How do you get one small protein to complement a surface where greasy side chains sit among charged ones? That is the problem posed by this site on acyl carrier protein from Pseudomonadota. Covering hydrophobic groups is favorable when the shapes fit, but taking water away from a charge is costly unless it finds a partner.

Here is the target: MSTFMKSLVNRLSFAEKKQEPVEITEASIKLWLVQRMAKQLKIDPADVETDRSFDSYGLDSIVAVQVAGDLEKFLEQRLSPALLFEHRSIDELTRYLASELVTSEA

We start from a minibinder of 91 residues in four helices: SQRERIIEFIEELIEILDEILREAGYPIAADYLVGVLESLRELIEEEGISKEEIIRRFRKAIRFLKEVYPEEEMREFFEELLEEFVEFVRQ

The predicted pose of the binder on its target:
């Protein structure tokens, strides 16, 4: 392991994140959707435009339902199968989900 | 070769970043960065993109992550990662 690689490990090892292995936040939801869309479209995740509509990416209705189902598993929350038709971009969907799941924290 | 050197570096980064980000509680960031790096590896192998194109793509990915994770500790981590990546590729 190079000096650089050891530095990376060391920097994150001192982060205070040991209690929360996966945190559901607006940030994590947005990233999940980006990487999931990149996987579906077989493109660089950095090329996914979060303000572009799912329709404009050519996402058909069967795939949209599958993504909603995968998202349901990630969030451990029952979701509408029509979710991606009701919230038509990653940005719109992320804002909706964050308002429903993150702001209702106890 | 330069191509092989950079590919080996990317493969090492994939393993380490996947592990440390998941252990630190950032599994989605791990998935994203692994996806970006895998895409870069394919482009280098299949198309032979230039060093500057490799850097441009990785910088774009890091910029997005800094927007998503605005905490100072994560921003500093991503900034250091980017600086070292650029330095290595430009060797």
């Amino acid at each position: 392991m190079s000096t650089f690689m050891k530095s990376l490990v060391n920097r994150l090892s001192f982060a205070e994140k040991k209690q929360e292995p996966v945190e559901i936040t607006e940030a994590s939801i947005k990233l999940w959707l980006v990487q999931r869309m990149a996987k579906q479209l077989k493109i660089d995740p950095a090329d996914v435009e979060t303000d572009r509509s799912f329709d404009s990416y050519g996402l058909d209705s069967i795939v949209a339902v599958q993504v909603a189902g995968d998202l349901e598993k990630f969030l451990e929350q029952r979701l509408s199968p029509a979710l991606l038709f009701e919230h038509r971009s990653i940005d719109e969907l992320t804002r909706y989900l964050a308002s429903e799941l993150v702001t209702s924290e106890a | 070769s330069q191509r092989e050197r950079i590919i080996e570096f990317i493969e090492e980064l994939i393993e380490i970043l996947d592990e440390i980000l998941r252990e630190a509680g950032y599994p989605i960031a791990a998935d994203y960065l692994v996806g970006v790096l895998e895409s870069l590896r394919e482009l280098i192998e299949e198309e032979g993109i230039s060093k500057e194109e490799i850097i441009r793509r990785f910088r774009k990915a890091i910029r997005f992550l800094k927007e998503v994770y605005p905490e100072e500790e994560m921003r500093e981590f991503f900034e250091e990662l980017l600086e070292e990546f650029v330095e290595f590729v430009r060797q």

Every structure and every effect on binding that follows is computed, with nothing measured. Each candidate carries mutations in the binder, made on the running best and compared with it.

## Candidate 1

With alanine in place of Ile16 and arginine in place of Glu76, predicted binding is about the same. In helix 1, alanine gives up isoleucine's packing against target Met1 and Met5, while in helix 4 a marginal contact with target Arg11 disappears. Nearby helix 1 contacts shift from target Leu12 toward Phe14, perhaps compensating. We keep the starting design.

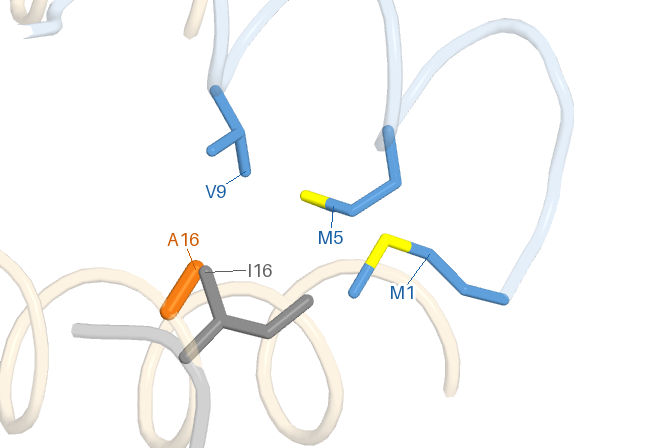
Alanine in place of Ile16 near target Met1, Met5 and Val9, with the old side chain gray, the new one orange and target residues blue. Here and below, any dashes link polar atoms that lie close in one sampled model; some don't hold up in repeat predictions, and the text doesn't count them.

## Candidate 2

Methionine in place of Arg57 is predicted to impair binding severely. From helix 3, arginine forms salt bridges with target Asp44 and Asp47. Methionine is long but uncharged, and the binder can no longer be placed reliably, which suggests that those bridges anchor it.

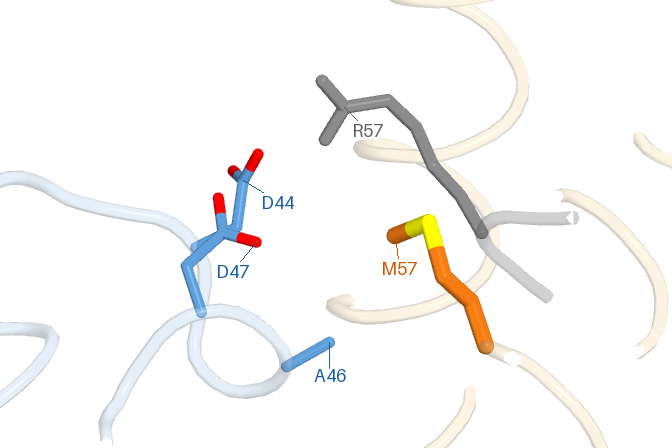
Methionine in place of Arg57, with target Asp44, Ala46 and Asp47.

## Candidate 3

Arginine in place of Glu23, with leucine in place of Val68, ranks better. Arg23 brushes target Ala15, where glutamate had no lasting contact. In helix 3, leucine meets target Ala27 and Leu31 as valine did, perhaps filling the space better. We cannot separate their contributions, and both enter the running best.

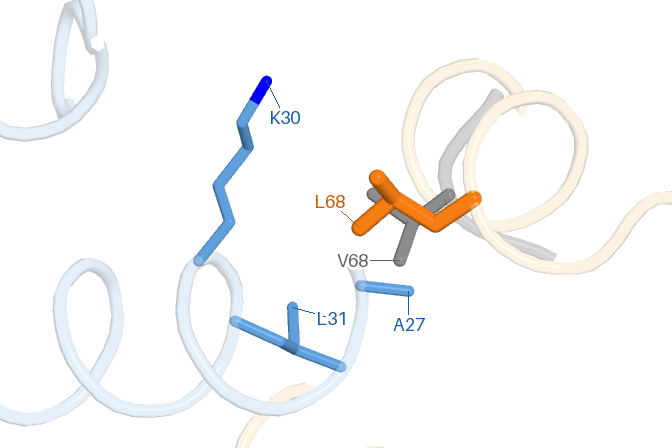
Leucine in place of Val68, with target Ala27, Lys30 and Leu31.

## Candidate 4

Put asparagine in place of both Arg57 and Glu71, and predicted binding is weaker. Short, neutral Asn57 only grazes target Asp44, Ala46 and Asp47, while loop position 71 loses a faint contact with target Lys18. The missing salt bridges are the likelier cause.

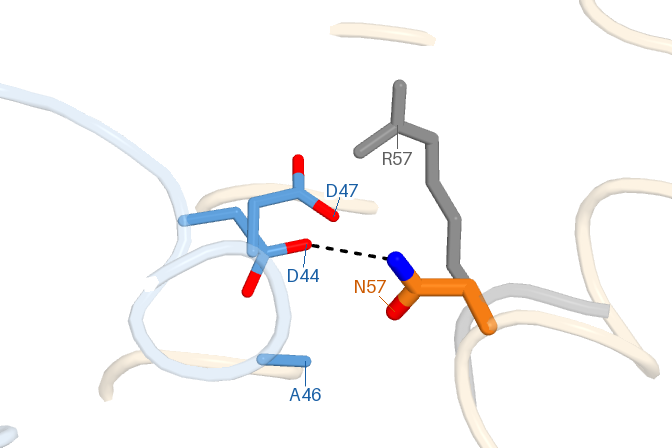
Asparagine in place of Arg57, with target Asp44, Ala46 and Asp47.

## Candidate 5

Tryptophan in place of Leu13 and tyrosine in place of Lys60 together rank far lower. Leu13 rested against target Met5, while Lys60 paired with target Asp47 and hydrogen-bonded to the backbone of target Ala46. No dependable complex emerges, and added bulk, lost charge or both could be responsible.

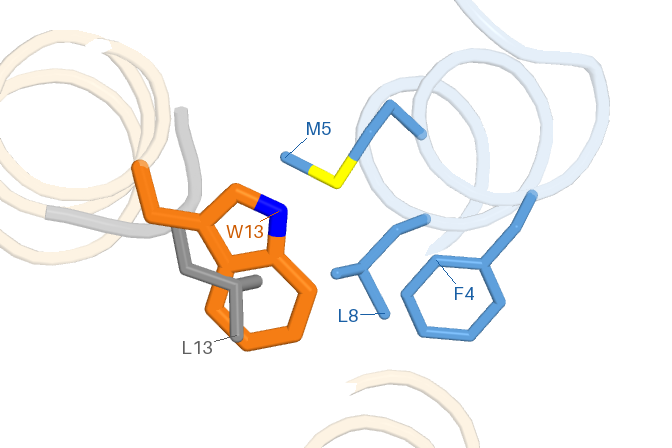
Tryptophan in place of Leu13, with target Phe4, Met5 and Leu8.

## Candidate 6

Leucine in place of Ile28 is predicted to improve binding. This helix 2 residue keeps target Leu31 and Phe74 as partners and trades Trp32 for Ser28. Binder Tyr69 gains target Ala27, while binder Pro27 loses target Val22. Moving the side chain's branch point probably improves the fit, and we carry Leu28 forward.

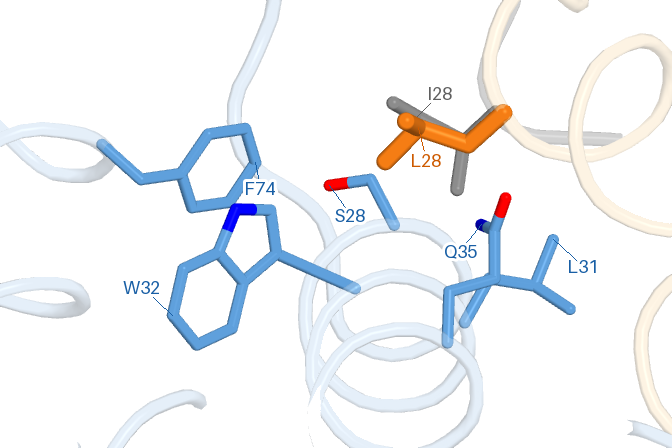
Leucine in place of Ile28, with target Ser28, Leu31, Trp32, Gln35 and Phe74.

## Candidate 7

With asparagine in place of Arg57 and tyrosine in place of Leu68, the design is predicted to bind far worse. It has no convincing bound arrangement. Arginine's salt bridges are gone, and tyrosine may crowd target Ala27, Lys30 and Leu31, where leucine fitted.

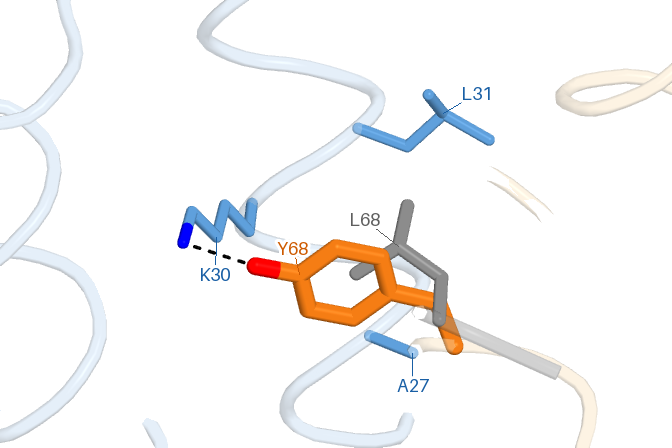
Tyrosine in place of Leu68, with target Ala27, Lys30 and Leu31.

## Candidate 8

Aspartate in place of both Arg57 and Leu65 ranks far worse. The complex is too uncertain to read, but chemistry suggests two penalties. Asp57 would face like charges on target Asp44 and Asp47, and Asp65 would bring a charge to what was a hydrophobic contact with target Leu31.

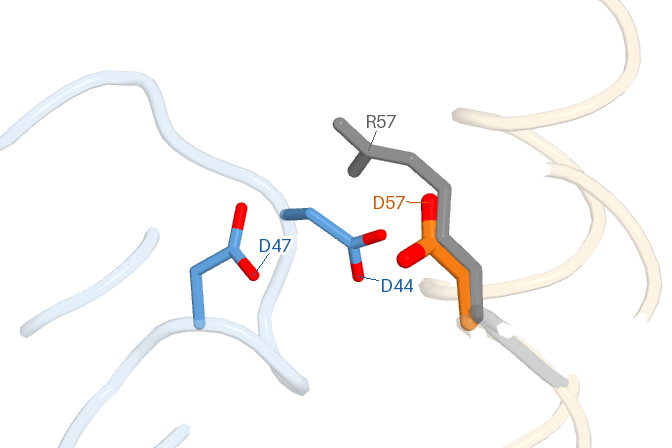
Aspartate in place of Arg57, overlaid on the earlier design's pose, with target Asp44 and Asp47.

## Candidate 9

Take tryptophan in place of Leu28 and methionine in place of Arg57, and predicted binding is much weaker. The binder's placement becomes unreliable. Leu28 lay against target Ser28, Leu31 and Phe74, but losing arginine's salt bridges to methionine was already very costly alone, so we learn little about tryptophan.

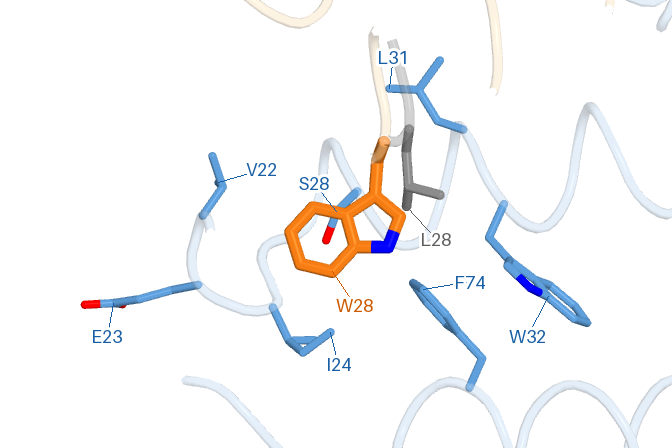
Tryptophan in place of Leu28, with target residues including Ser28, Leu31, Trp32 and Phe74.

## Candidate 10

Tyrosine in place of Val36 is predicted to impair binding greatly. Valine, in helix 2, sits against target Pro45, between the aspartates that binder Arg57 engages. Tyrosine yields no trustworthy complex, plausibly because its ring is too large for this spot.

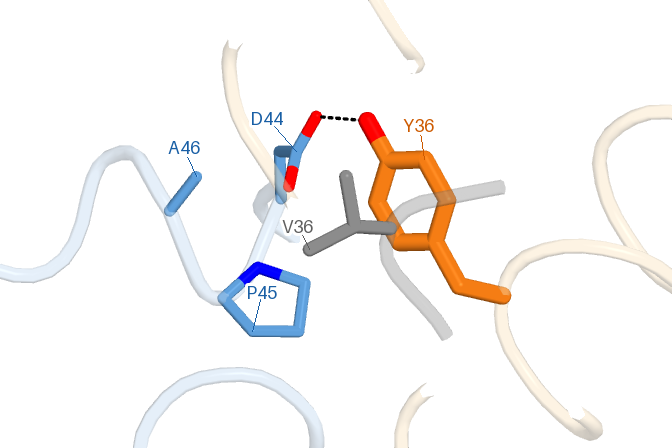
Tyrosine in place of Val36, with target Asp44, Pro45 and Ala46.

## Candidate 11

Asparagine in place of Ser39, with valine in place of Ile54, leaves the ranking essentially unchanged. Asparagine touches target Asp44 as serine did, and position 54 makes no lasting target contact either way. Binder Val36 slips off target Pro45 without evident cost. Neither mutation is kept.

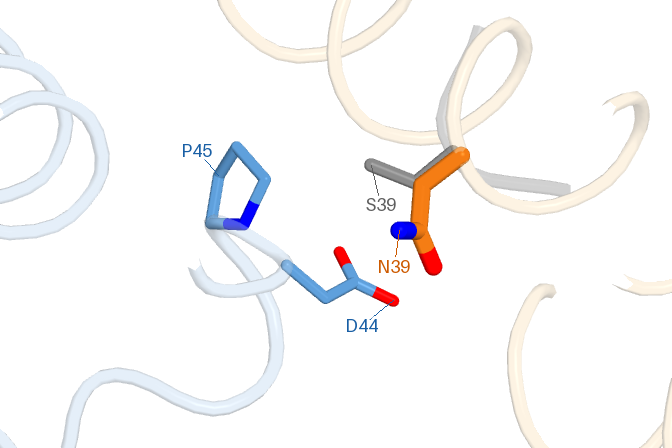
Asparagine in place of Ser39, with target Asp44 and Pro45.

## Candidate 12

With aspartate in place of Val36, the design ranks far lower. Where valine met target Pro45, a carboxylate would now lie close to target Asp44. No clear binding mode emerges, so repulsion and the cost of shedding water remain inferences.

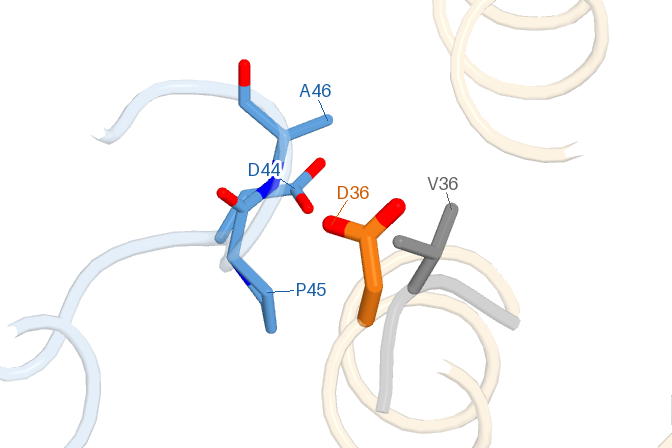
Aspartate in place of Val36, overlaid on the earlier design's pose, with target Asp44, Pro45 and Ala46.

## Candidate 13

Methionine in place of Ala24 and tyrosine in place of Leu68 make predicted binding far weaker. Alanine touched target Phe14, and leucine covered target Ala27, Lys30 and Leu31. Both replacements are larger, so crowding may explain why the binder finds no settled position, though neither is tested alone.

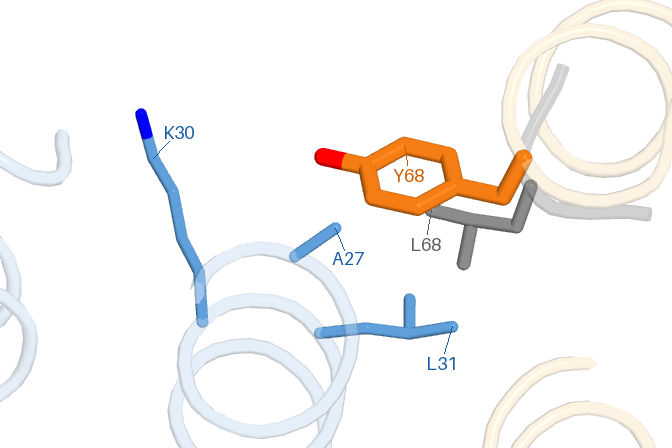
Tyrosine in place of Leu68, with target Ala27, Lys30 and Leu31.

## Candidate 14

With methionine in place of Phe9 and tyrosine in place of Leu28, the design is predicted to bind about as well. Met9 keeps target Met5 and adds Phe4. Tyr28 retains leucine's partners, adding target Val22 and a hydrogen bond from its backbone to target Gln35. Binder Pro27 also reaches target Val22, but binder Phe77 loses target Leu8. The added contacts bring no clear gain, and the running best stands.

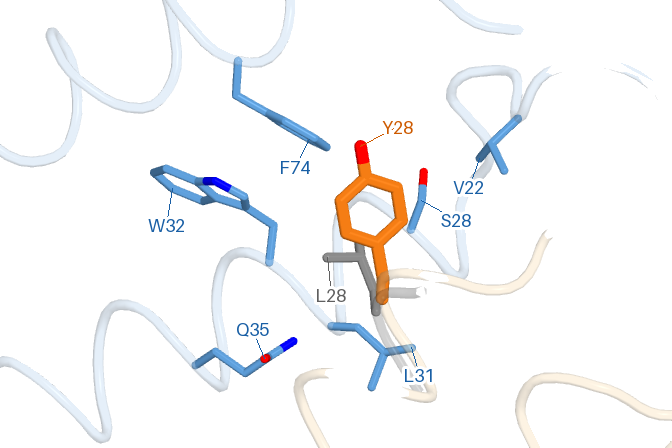
Tyrosine in place of Leu28, with target Val22, Ser28, Leu31, Trp32, Gln35 and Phe74.

## Candidate 15

Tryptophan in place of Phe9, with phenylalanine in place of Asp31, ranks much worse. Phe9 leaned on target Met5, and binder Asp31 just reached target Gln35. Either larger ring might fit poorly, but without a credible complex the contacts cannot tell us.

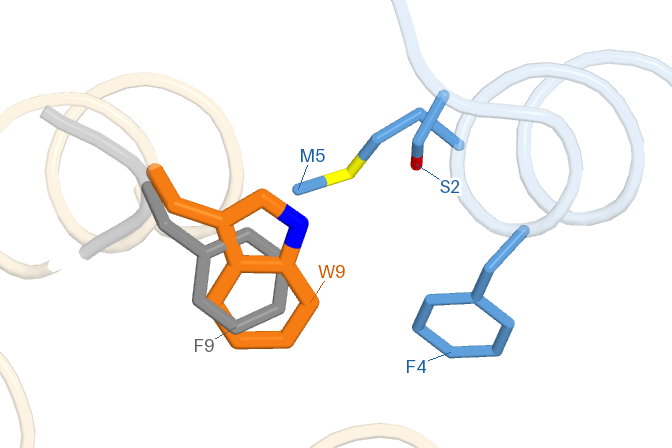
Tryptophan in place of Phe9, with target Ser2, Phe4 and Met5.

## Candidate 16

Tyrosine in place of Lys60 is predicted to impair binding. The ring rests on target Ala46, but lysine's hydrogen bond to that backbone and its salt bridge to target Asp47 are lost. Binder Phe64 and Leu68 also lose target Val34 and Lys30, respectively. Packing apparently cannot replace the polar contacts here.

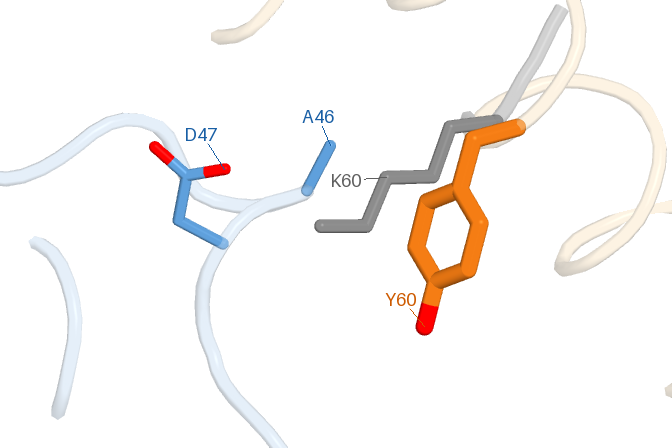
Tyrosine in place of Lys60, with target Ala46 and Asp47.

## Candidate 17

Put methionine in place of Val36 and tyrosine in place of Ala61, and the design is predicted to bind much worse. Valine met target Pro45, and alanine skimmed neighboring target Ala46. The binding geometry becomes uncertain, possibly because the larger side chains overfill this region.

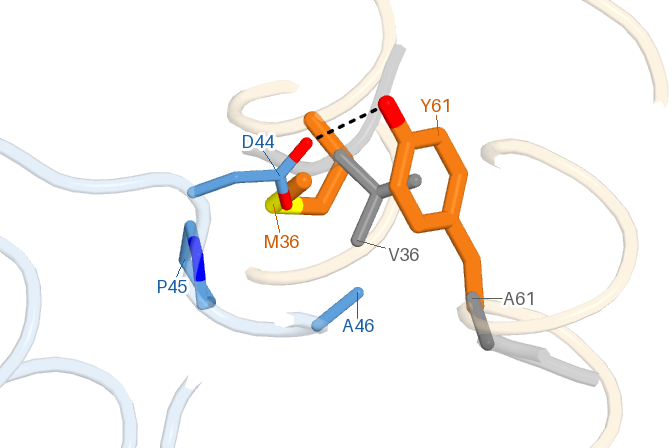
Methionine in place of Val36 and tyrosine in place of Ala61, with target Asp44, Pro45 and Ala46.

## Candidate 18

Tyrosine in place of Leu28 and arginine in place of Ser39 together rank lower. Tyrosine still meets target Ser28, Leu31 and Phe74, and arginine touches target Asp44 without forming a salt bridge. Tyrosine's earlier neutral pairing casts suspicion on arginine, but the unchanged contacts do not explain the decline.

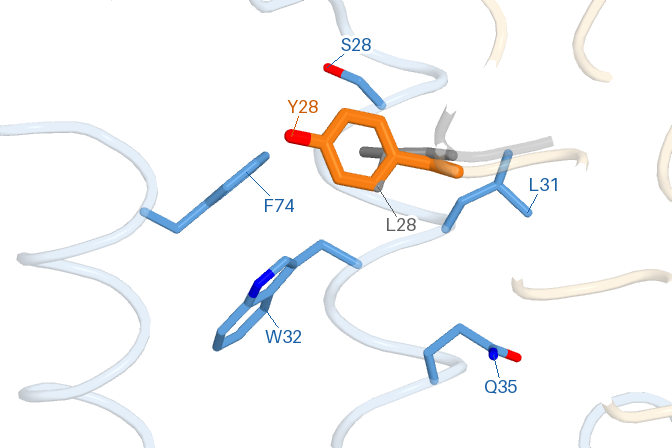
Tyrosine in place of Leu28, with target Ser28, Leu31, Trp32, Gln35 and Phe74.

## Candidate 19

With aspartate in place of Ile16 and proline in place of Glu73, predicted binding is stronger. Asp16 keeps target Met5, adds Met1 and hydrogen-bonds to the backbone of target Ser2, which isoleucine's side chain cannot do. In helix 4, Pro73 lies against target Phe14, whereas glutamate only grazed target Arg11. Target Met5 exchanges binder Phe9 and Leu13 for Leu17 and Ile20. Either mutation could drive the gain, and both are kept.

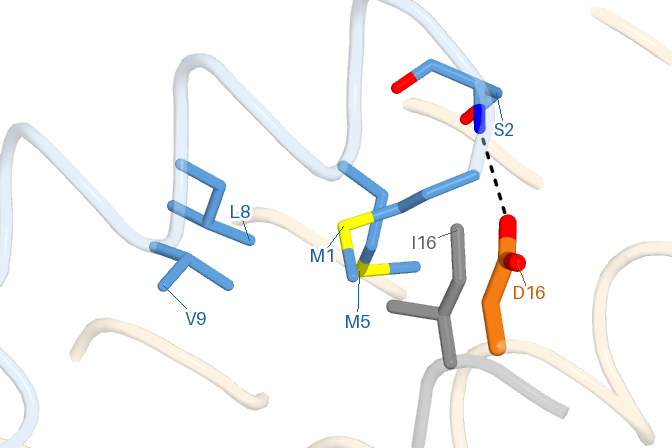
Aspartate in place of Ile16, with target Met1, Ser2, Met5, Leu8 and Val9.

## The resulting design

Candidate 19 is the overall best and ranks far higher than the start, carrying Asp16, Arg23, Leu28, Leu68 and Pro73.

Here is its sequence: SQRERIIEFIEELIEDLDEILRRAGYPLAADYLVGVLESLRELIEEEGISKEEIIRRFRKAIRFLKELYPEEPMREFFEELLEEFVEFVRQ

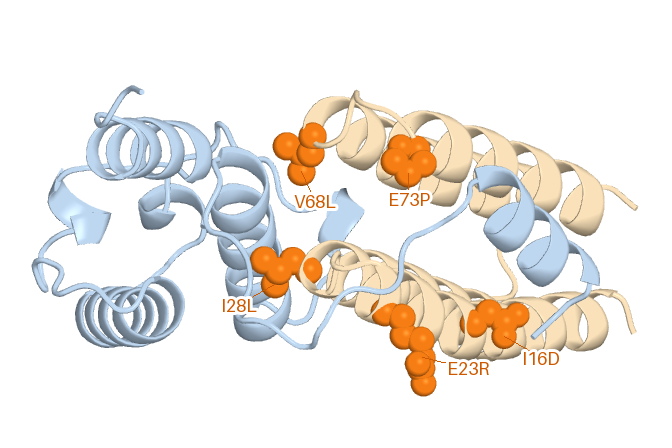
The whole final complex, with the target pale blue, the binder pale orange and side chains that differ from the start as orange spheres.

So what does this target want? The predictions most clearly favor positive side chains facing target Asp44 and Asp47, supplied by binder Arg57 and Lys60. Around target Leu31, they favor hydrophobic packing, with leucine preferred to isoleucine at binder position 28, alongside binder Tyr32, Leu65, Leu68 and Tyr69.

Toward the target's amino terminus, the favored design covers target Met5 and Phe14 with hydrophobic residues, including binder Ile20, Pro73 and Phe77. Binder Asp16 bonds to the target backbone, binder Arg23 pairs with target Glu16, and binder Glu76 and Glu80 pair with target Arg11. Remember that the mutations kept at 16, 23, 68 and 73 arrived in pairs, so their individual worth is unresolved.

The predictions argue against removing the positive charge at binder position 57 or 60, and against tyrosine or aspartate at 36, where compact, nonpolar valine does best. More tentatively, since those mutations never came alone, they discourage a charge at 65 and extra bulk at 13, 24, 61 and 68.